# Side-chain recognition in a minibinder for Hikeshi

The target is human Protein Hikeshi (HIKESHI).

Target sequence: MFGCLVAGRLVQTAAQQVAEDKFVFDLPDYESINHVVVFMLGTIPFPEGMGGSVYFSYPDSNGMPVWQLLGFVTNGKPSAIFKISGLKSGEGSQHPFGAMNIVRTPSVAQIGISVELLDSMAQQTPVGNAAVSSVDSFTQFTQKMLDNFYNFASSFAVSQAQMTPSPSEMFIPANVVLKWYENFQRRLAQNPLFW

Starting binder sequence: SDREELIELAERAALKLEMALQFLAVGDKRYAKKIIEYAIRLLREIEELATTPEEEEIVEQAIEAAQEALQLLEQGKPDEVEEILQEAIELLEELIQ

A model of the two together, with the target as the first chain:
């Protein structure tokens, strides 16, 4: 369904589903994180007319969650990069996650994804500090890295009929991530701006 | 104040038009169109708050640009939309000042 990437960390692809239409990733040691990439794994699209609103949540001084709208992903734009470094003391946004019980420590934040109608999403306004600079070279590099990974990994996708008795699941051979990492590092070393 | 509200709406509308450009750049015309439709609603609210002829002219031009962008998307001509939306964003930035 979804993936979550922070530079220098392993990609998370196992979101916690907290409702039929709501998914969460934990971000331990969130204070060291400046940018987060959220993307669709490309095997399960949003239903027709729907997309994903992406939220960042961090614990306030009392350990209570503060949720902030970062932006959106859709079938037509399945990945997005968000800057969260300026959001760790901001005011909360309205959000669809309710008063969920959070058993996270003060050092653990969350990325929340809510599947919503495109018309509803269009009327929501992300927090200003989450705006991604169109000329930020780190942001551009991260977007190119995400696109490169998705295209590479997807080229190795196999049907469940080829792999296991669970035909509704899609699989990627275990070595695809390593192949991608090695190829990406090699290209970056040859041209740091190849992206 | 009316001026402070106008500026807040103009900032929100400019953000939405910038988001529409981001979705257009990757070929998501469907969501970009919905964003532009909402931005026009914000521009109509700005139009009701405008108190000077300069403000009224600026917001009227921004509405016309956003409406033209929608027409071009309906006609399947998304390549022509970027410049028009950038003009609308510049008008809103001028209004904010």
């Amino acid at each position: 369904m979804f993936g979550c990437l922070v530079a220098g960390r392993l990609v998370q692809t196992a979101a916690q589903q907290v409702a039929e239409d709501k998914f969460v990733f934990d971000l331990p040691d969130y204070e060291s994180i400046n940018h987060v990439v959220v993307f669709m794994l490309g095997t399960i699209p949003f239903p027709e007319g729907m997309g994903g609103s992406v939220y960042f949540s961090y614990p306030d001084s009392n350990g209570m969650p503060v949720w902030q709208l970062l932006g959106f992903v859709t079938n037509g734009k399945p990945s997005a990069i968000f800057k969260i470094s300026g959001l760790k003391s901001g005011e909360g946004s309205q959000h669809p996650f309710g008063a969920m019980n959070i058993v996270r420590t003060p050092s653990v934040a969350q990325i929340g994804i809510s599947v919503e109608l495109l018309d509803s999403m269009a009327q929501q306004t992300p927090v200003g500090n989450a705006a991604v600079s169109s000329v930020d070279s780190f942001t551009q590099f991260t977007q190119k890295m995400l696109d490169n990974f998705y295209n590479f990994a997807s080229s190795f996708a196999v049907s469940q009929a080829q792999m296991t008795p669970s035909p509704s699941e899609m699989f990627i051979p275990a070595n695809v991530v390593l192949k991608w990492y090695e190829n990406f590092q090699r290209r970056l070393a040859q041209n740091p701006l190849f992206w | 104040s009316d001026r402070e509200e106008l500026i807040e709406l103009a900032e929100r509308a400019a953000l939405k038009l910038e988001m529409a450009l981001q979705f257009l750049a990757v070929g998501d015309k469907r969501y970009a169109k919905k964003i532009i439709e909402y931005a026009i609603r914000l521009l109509r609210e700005i139009e009701e708050l405008a108190t000077t002829p300069e403000e009224e002219e600026i917001v009227e031009q921004a509405i016309e640009a956003a409406q033209e962008a929608l027409q071009l998307l309906e006609q399947g001509k998304p390549d022509e939309v970027e410049e028009i939306l950038q003009e609308a964003i510049e008008l809103l930035e001028e209004l904010i000042q």

Every structure and every change in binding described here is computed rather than measured.

## 1. R12N

Variant R12N has a predicted target affinity similar to that of the starting design, which remains the reference. On binder helix 1, arginine rests against target T125, whereas the shorter asparagine hydrogen-bonds to it. Neither kind of contact appears to have an advantage.

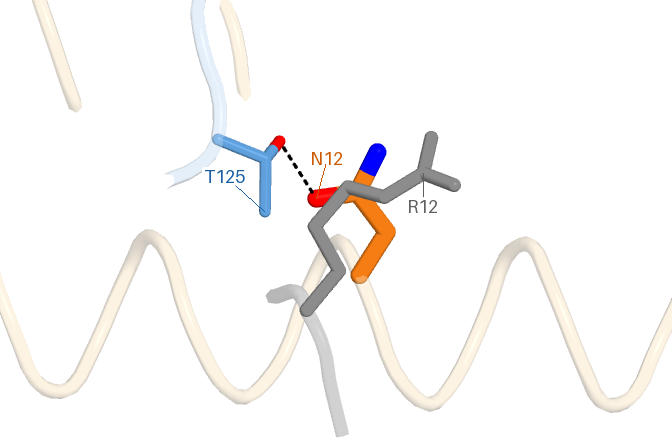
R12N beside target T125, with the old side chain in gray, the new one in orange and target residues in blue. Each close-up shows one of several predicted models, with close polar atoms joined by dashes; the description keeps to bonds found in a majority of the models.

## 2. R30E

Upon R30E, the complex is predicted to form more readily, and this variant becomes the reference. Arginine on binder helix 2 forms a salt bridge with target E48, while glutamate lies against target L118 instead. Its methylene groups may suit that leucine, although the contacts do not fully explain why giving up an ion pair should help.

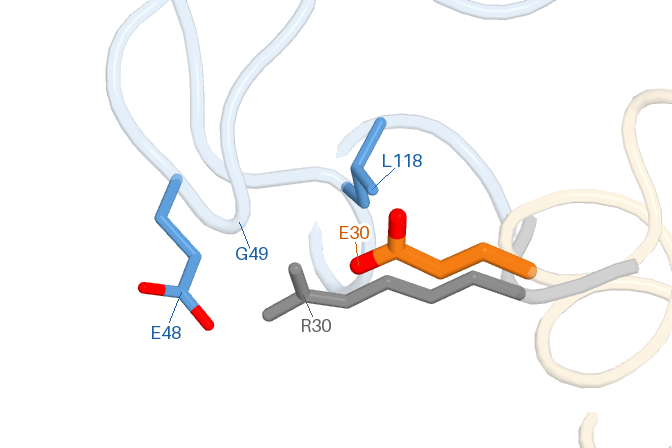
R30E with target E48, G49 and L118.

## 3. M19F

The computed binding outcome for M19F, compared with the reference, is a large loss. Methionine on binder helix 1 contacts target F72 and P126, but with phenylalanine the binder cannot be placed reliably. A rigid ring may not fit where a flexible chain does, and methionine stays.

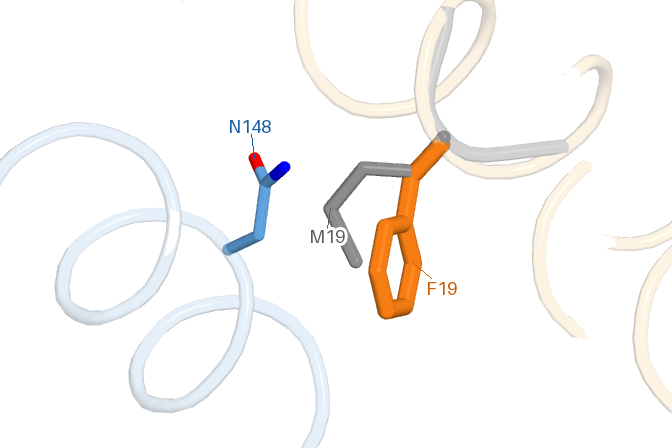
M19F with target N148, the reference binder superimposed on the variant's pose.

## 4. I35Y

Given I35Y, the variant is expected to fall far short of the reference in binding and is set aside. Isoleucine on binder helix 2 only grazes target A122, yet the tyrosine variant has no dependable bound arrangement. So slight a contact does not explain the loss; the large ring may disturb the packing of the binder's own helices.

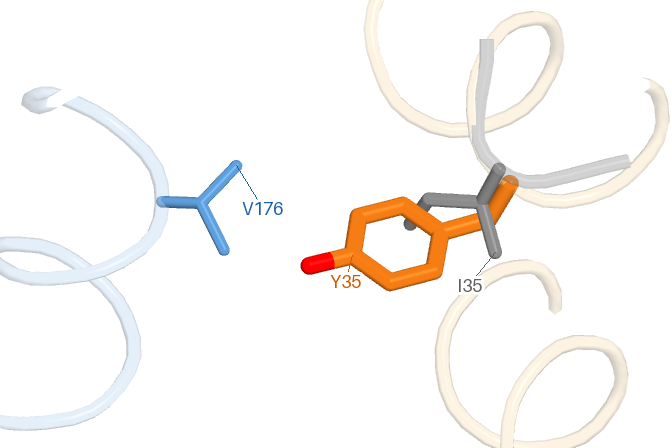
I35Y with target V176, the reference binder superimposed on the variant's pose.

## 5. V26Y

The V26Y edit seems to help predicted binding slightly and is carried forward. Both side chains reach from binder helix 1 to target K77. Tyrosine plausibly offers a broader surface to the lysine's hydrocarbon stem, refining an existing contact.

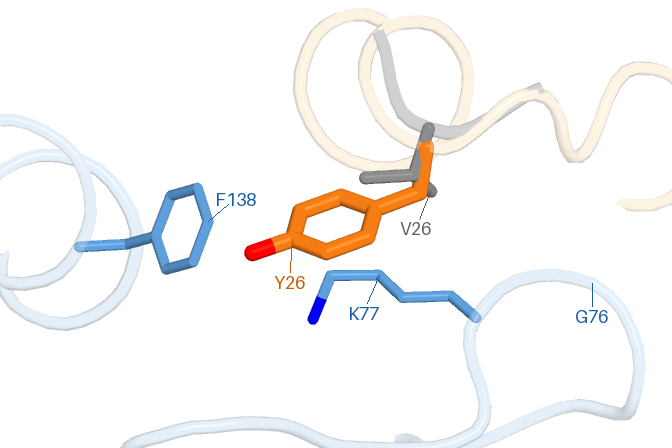
V26Y with target G76, K77 and F138.

## 6. F23W

Variant F23W has a higher predicted affinity than the reference and replaces it. On binder helix 1, tryptophan meets the same target residues as phenylalanine: F72, T74 and K77. The larger indole probably covers this patch of strand and loop more fully. Elsewhere, binder I35 settles against target A122, binder M19 leaves target F72, and binder E37 approaches the like-charged target D119.

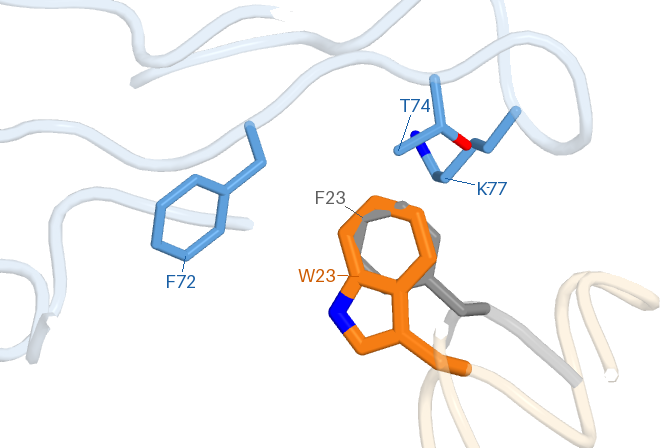
F23W with target F72, T74 and K77.

## 7. W23Q

Upon W23Q, the complex is expected to form less readily, so tryptophan stays. Where the indole spans target F72, T74 and K77, glutamine merely brushes K77. Binder Y31 also loses its hydrogen bond to the backbone of target A122. New hydrogen bonds, from binder Q22 to target D136 and between the backbones of binder Y26 and target A189, apparently cannot replace the aromatic surface.

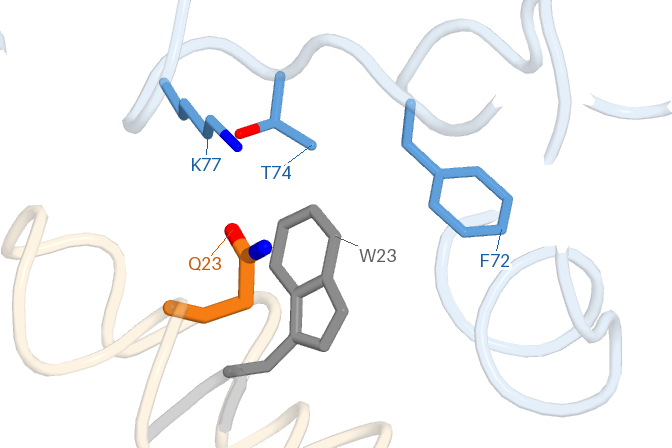
W23Q with target F72, T74 and K77.

## 8. I35S

For I35S, the modelled outcome against the reference is a large loss of binding. Isoleucine now sits against target A122, while serine leaves the binder without a credible docking position. Since a small polar residue and a large aromatic one both fare badly, this site seems to need isoleucine's shape and nonpolar character. The reference is unchanged.

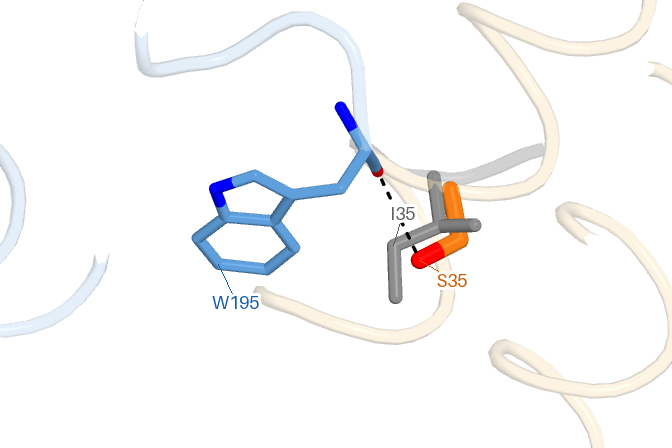
I35S with target W195, the reference binder superimposed on the variant's pose.

## 9. K34H

Given K34H, the variant is expected to surpass the reference in binding, and it takes over that role. Lysine on binder helix 2 touches target D119 and forms a salt bridge with it. Histidine gives up the bridge but lies against both L118 and D119 on the target helix. Covering this surface may matter more than pairing its charge.

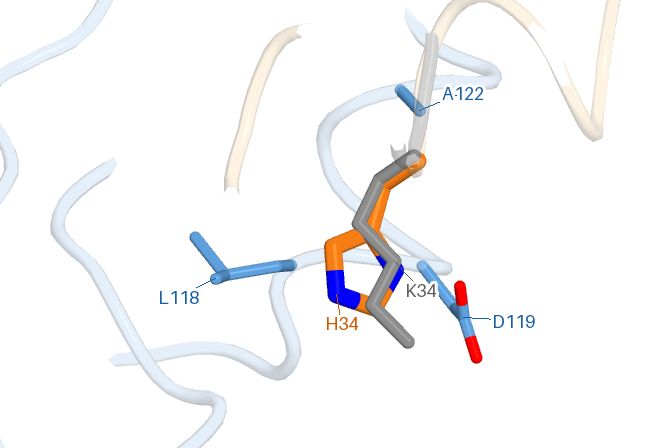
K34H with target L118, D119 and A122.

## 10. W23F

The W23F edit seems to hurt predicted binding and is not kept. Phenylalanine still reaches target F72 and K77 but lets go of T74. Binder I35 loses contact with target A122, and binder K16 loses a hydrogen bond to target T125. Although binder M19 and Q22 gain contacts, the reversal supports the earlier inference that the larger ring fits better.

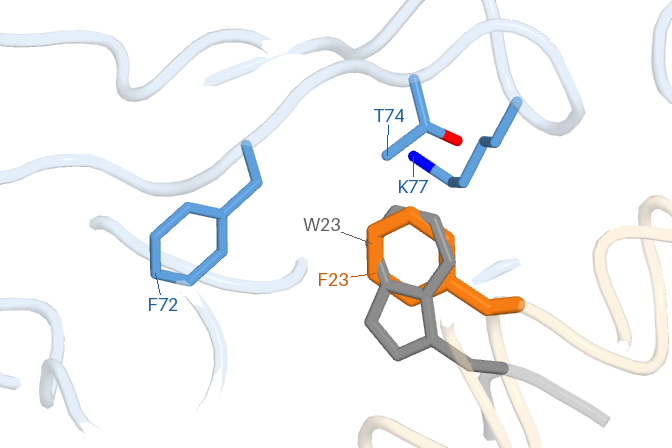
W23F with target F72, T74 and K77.

## 11. Y31M

Variant Y31M has a computed affinity similar to that of the reference, which keeps tyrosine. From binder helix 2, tyrosine contacts target F72, T74, L118, M121 and A122, and hydrogen-bonds to the backbone of M121 and A122. Methionine retains only target F72 and M121, and binder Y38 loses target A122. New contacts, binder L15 with target A131 and binder Y26 with target V135, may compensate.

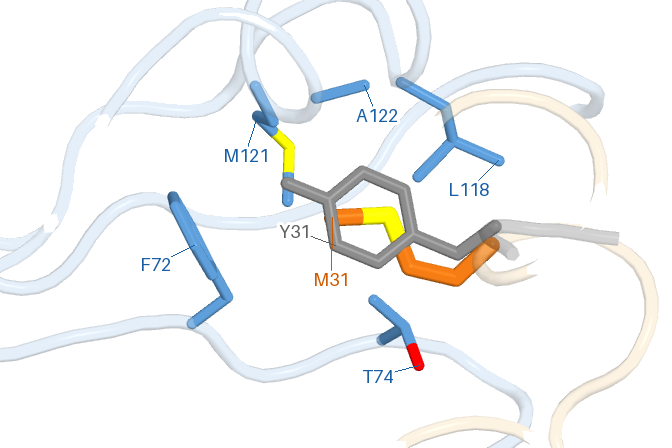
Y31M with target F72, T74, L118, M121 and A122.

## 12. D28H

Upon D28H, the complex is predicted to form far less readily, and the edit is dropped. Aspartate, in the loop between binder helices 1 and 2, hydrogen-bonds to target T74 and nestles against target G76. With histidine, no trustworthy placement emerges. This close approach probably depends on a compact hydrogen-bond acceptor, though aspartate may also support the loop's shape.

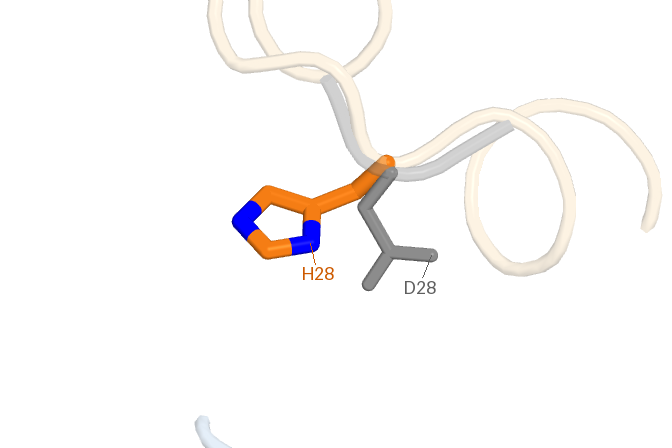
D28H, with the reference binder superimposed on the variant's pose.

## 13. Y31F

The predicted binding outcome for Y31F, relative to the reference, is a slight gain, and the edit is adopted. Phenylalanine preserves the packing against target F72, T74, L118, M121 and A122 without the backbone hydrogen bonds, and binder M19 regains target F72. Together with Y31M, this suggests that the hydroxyl is dispensable, perhaps because its bonds scarcely repay the cost of removing it from water.

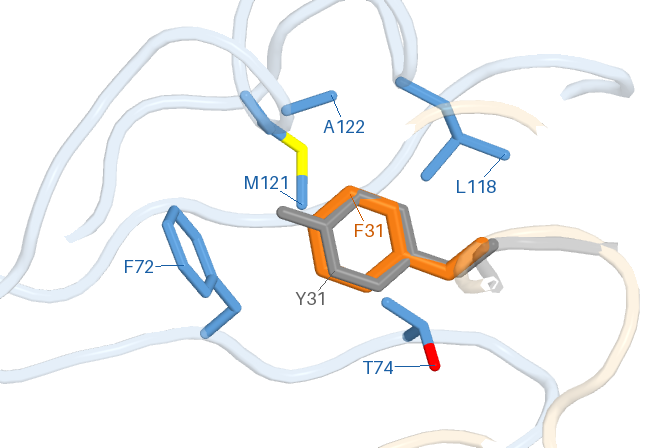
Y31F with target F72, T74, L118, M121 and A122.

## 14. H34Y

Given H34Y, the variant is expected to roughly equal the reference in binding, so histidine stays. Either ring rests on target L118 and D119, consistent with a site that rewards packing. Binder Q22 gains hydrogen bonds to the backbone of target A131 and S133, and binder E37 is no longer close to target D119, with no evident net benefit.

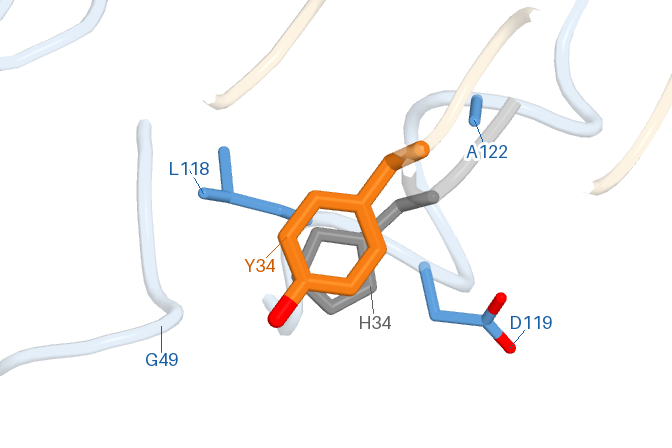
H34Y with target G49, L118, D119 and A122.

## 15. M19V

The M19V edit seems to do little to predicted binding and is not carried forward. Methionine touches target F72, whereas valine touches target A131, and binder L15 picks up target V132. Set beside M19F, this suggests that the position tolerates a smaller aliphatic group much better than an aromatic ring.

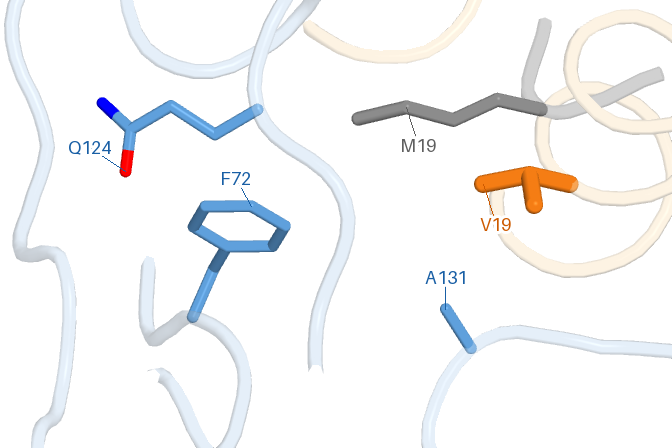
M19V with target F72, Q124 and A131.

## 16. K16L

Variant K16L has a lower predicted affinity than the reference, so lysine is retained. From binder helix 1, lysine hydrogen-bonds to the backbone of target A122 and Q124, where a helix gives way to a loop. Such helix ends expose carbonyl oxygens that suit an ammonium group. Leucine has no side-chain donor and only skims target A122, which probably explains the loss despite new hydrogen bonds from binder R12 and Q22.

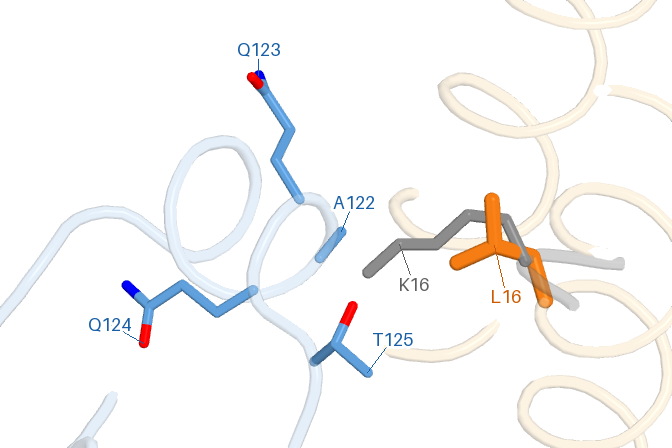
K16L with target A122, Q123, Q124 and T125.

## The resulting design and the target's preferences

The best design overall carries F23W, V26Y, R30E, Y31F and K34H. It is predicted to bind far better than the start, and its interface is modelled with confidence.

Final binder sequence: SDREELIELAERAALKLEMALQWLAYGDKEFAKHIIEYAIRLLREIEELATTPEEEEIVEQAIEAAQEALQLLEQGKPDEVEEILQEAIELLEELIQ

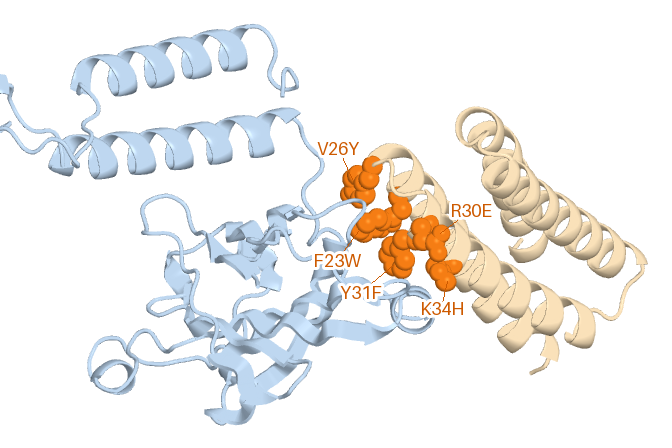
The whole final complex, with the target in pale blue, the binder in pale orange and side chains that differ from the start as orange spheres.

The predictions favor aromatic coverage of the target surface running from F72, T74 and K77 to the helix bearing L118, M121 and A122. On the binder, that means tryptophan at 23 and, by slight margins, tyrosine at 26 and phenylalanine at 31. They also favor glutamate at 30 and histidine or tyrosine at 34, all touching target L118, over the original salt-bridging residues. Binder Y38 contacts target A122 and Q123, but its alternatives are untested.

Around this packing, the predictions favor keeping binder K16 as a donor to the target backbone, binder D28 as a compact partner for target T74, isoleucine at 35, and methionine or valine at 19. They disfavor leucine at 16 and glutamine or phenylalanine at 23, and weigh most heavily against phenylalanine at 19, histidine at 28, and tyrosine or serine at 35.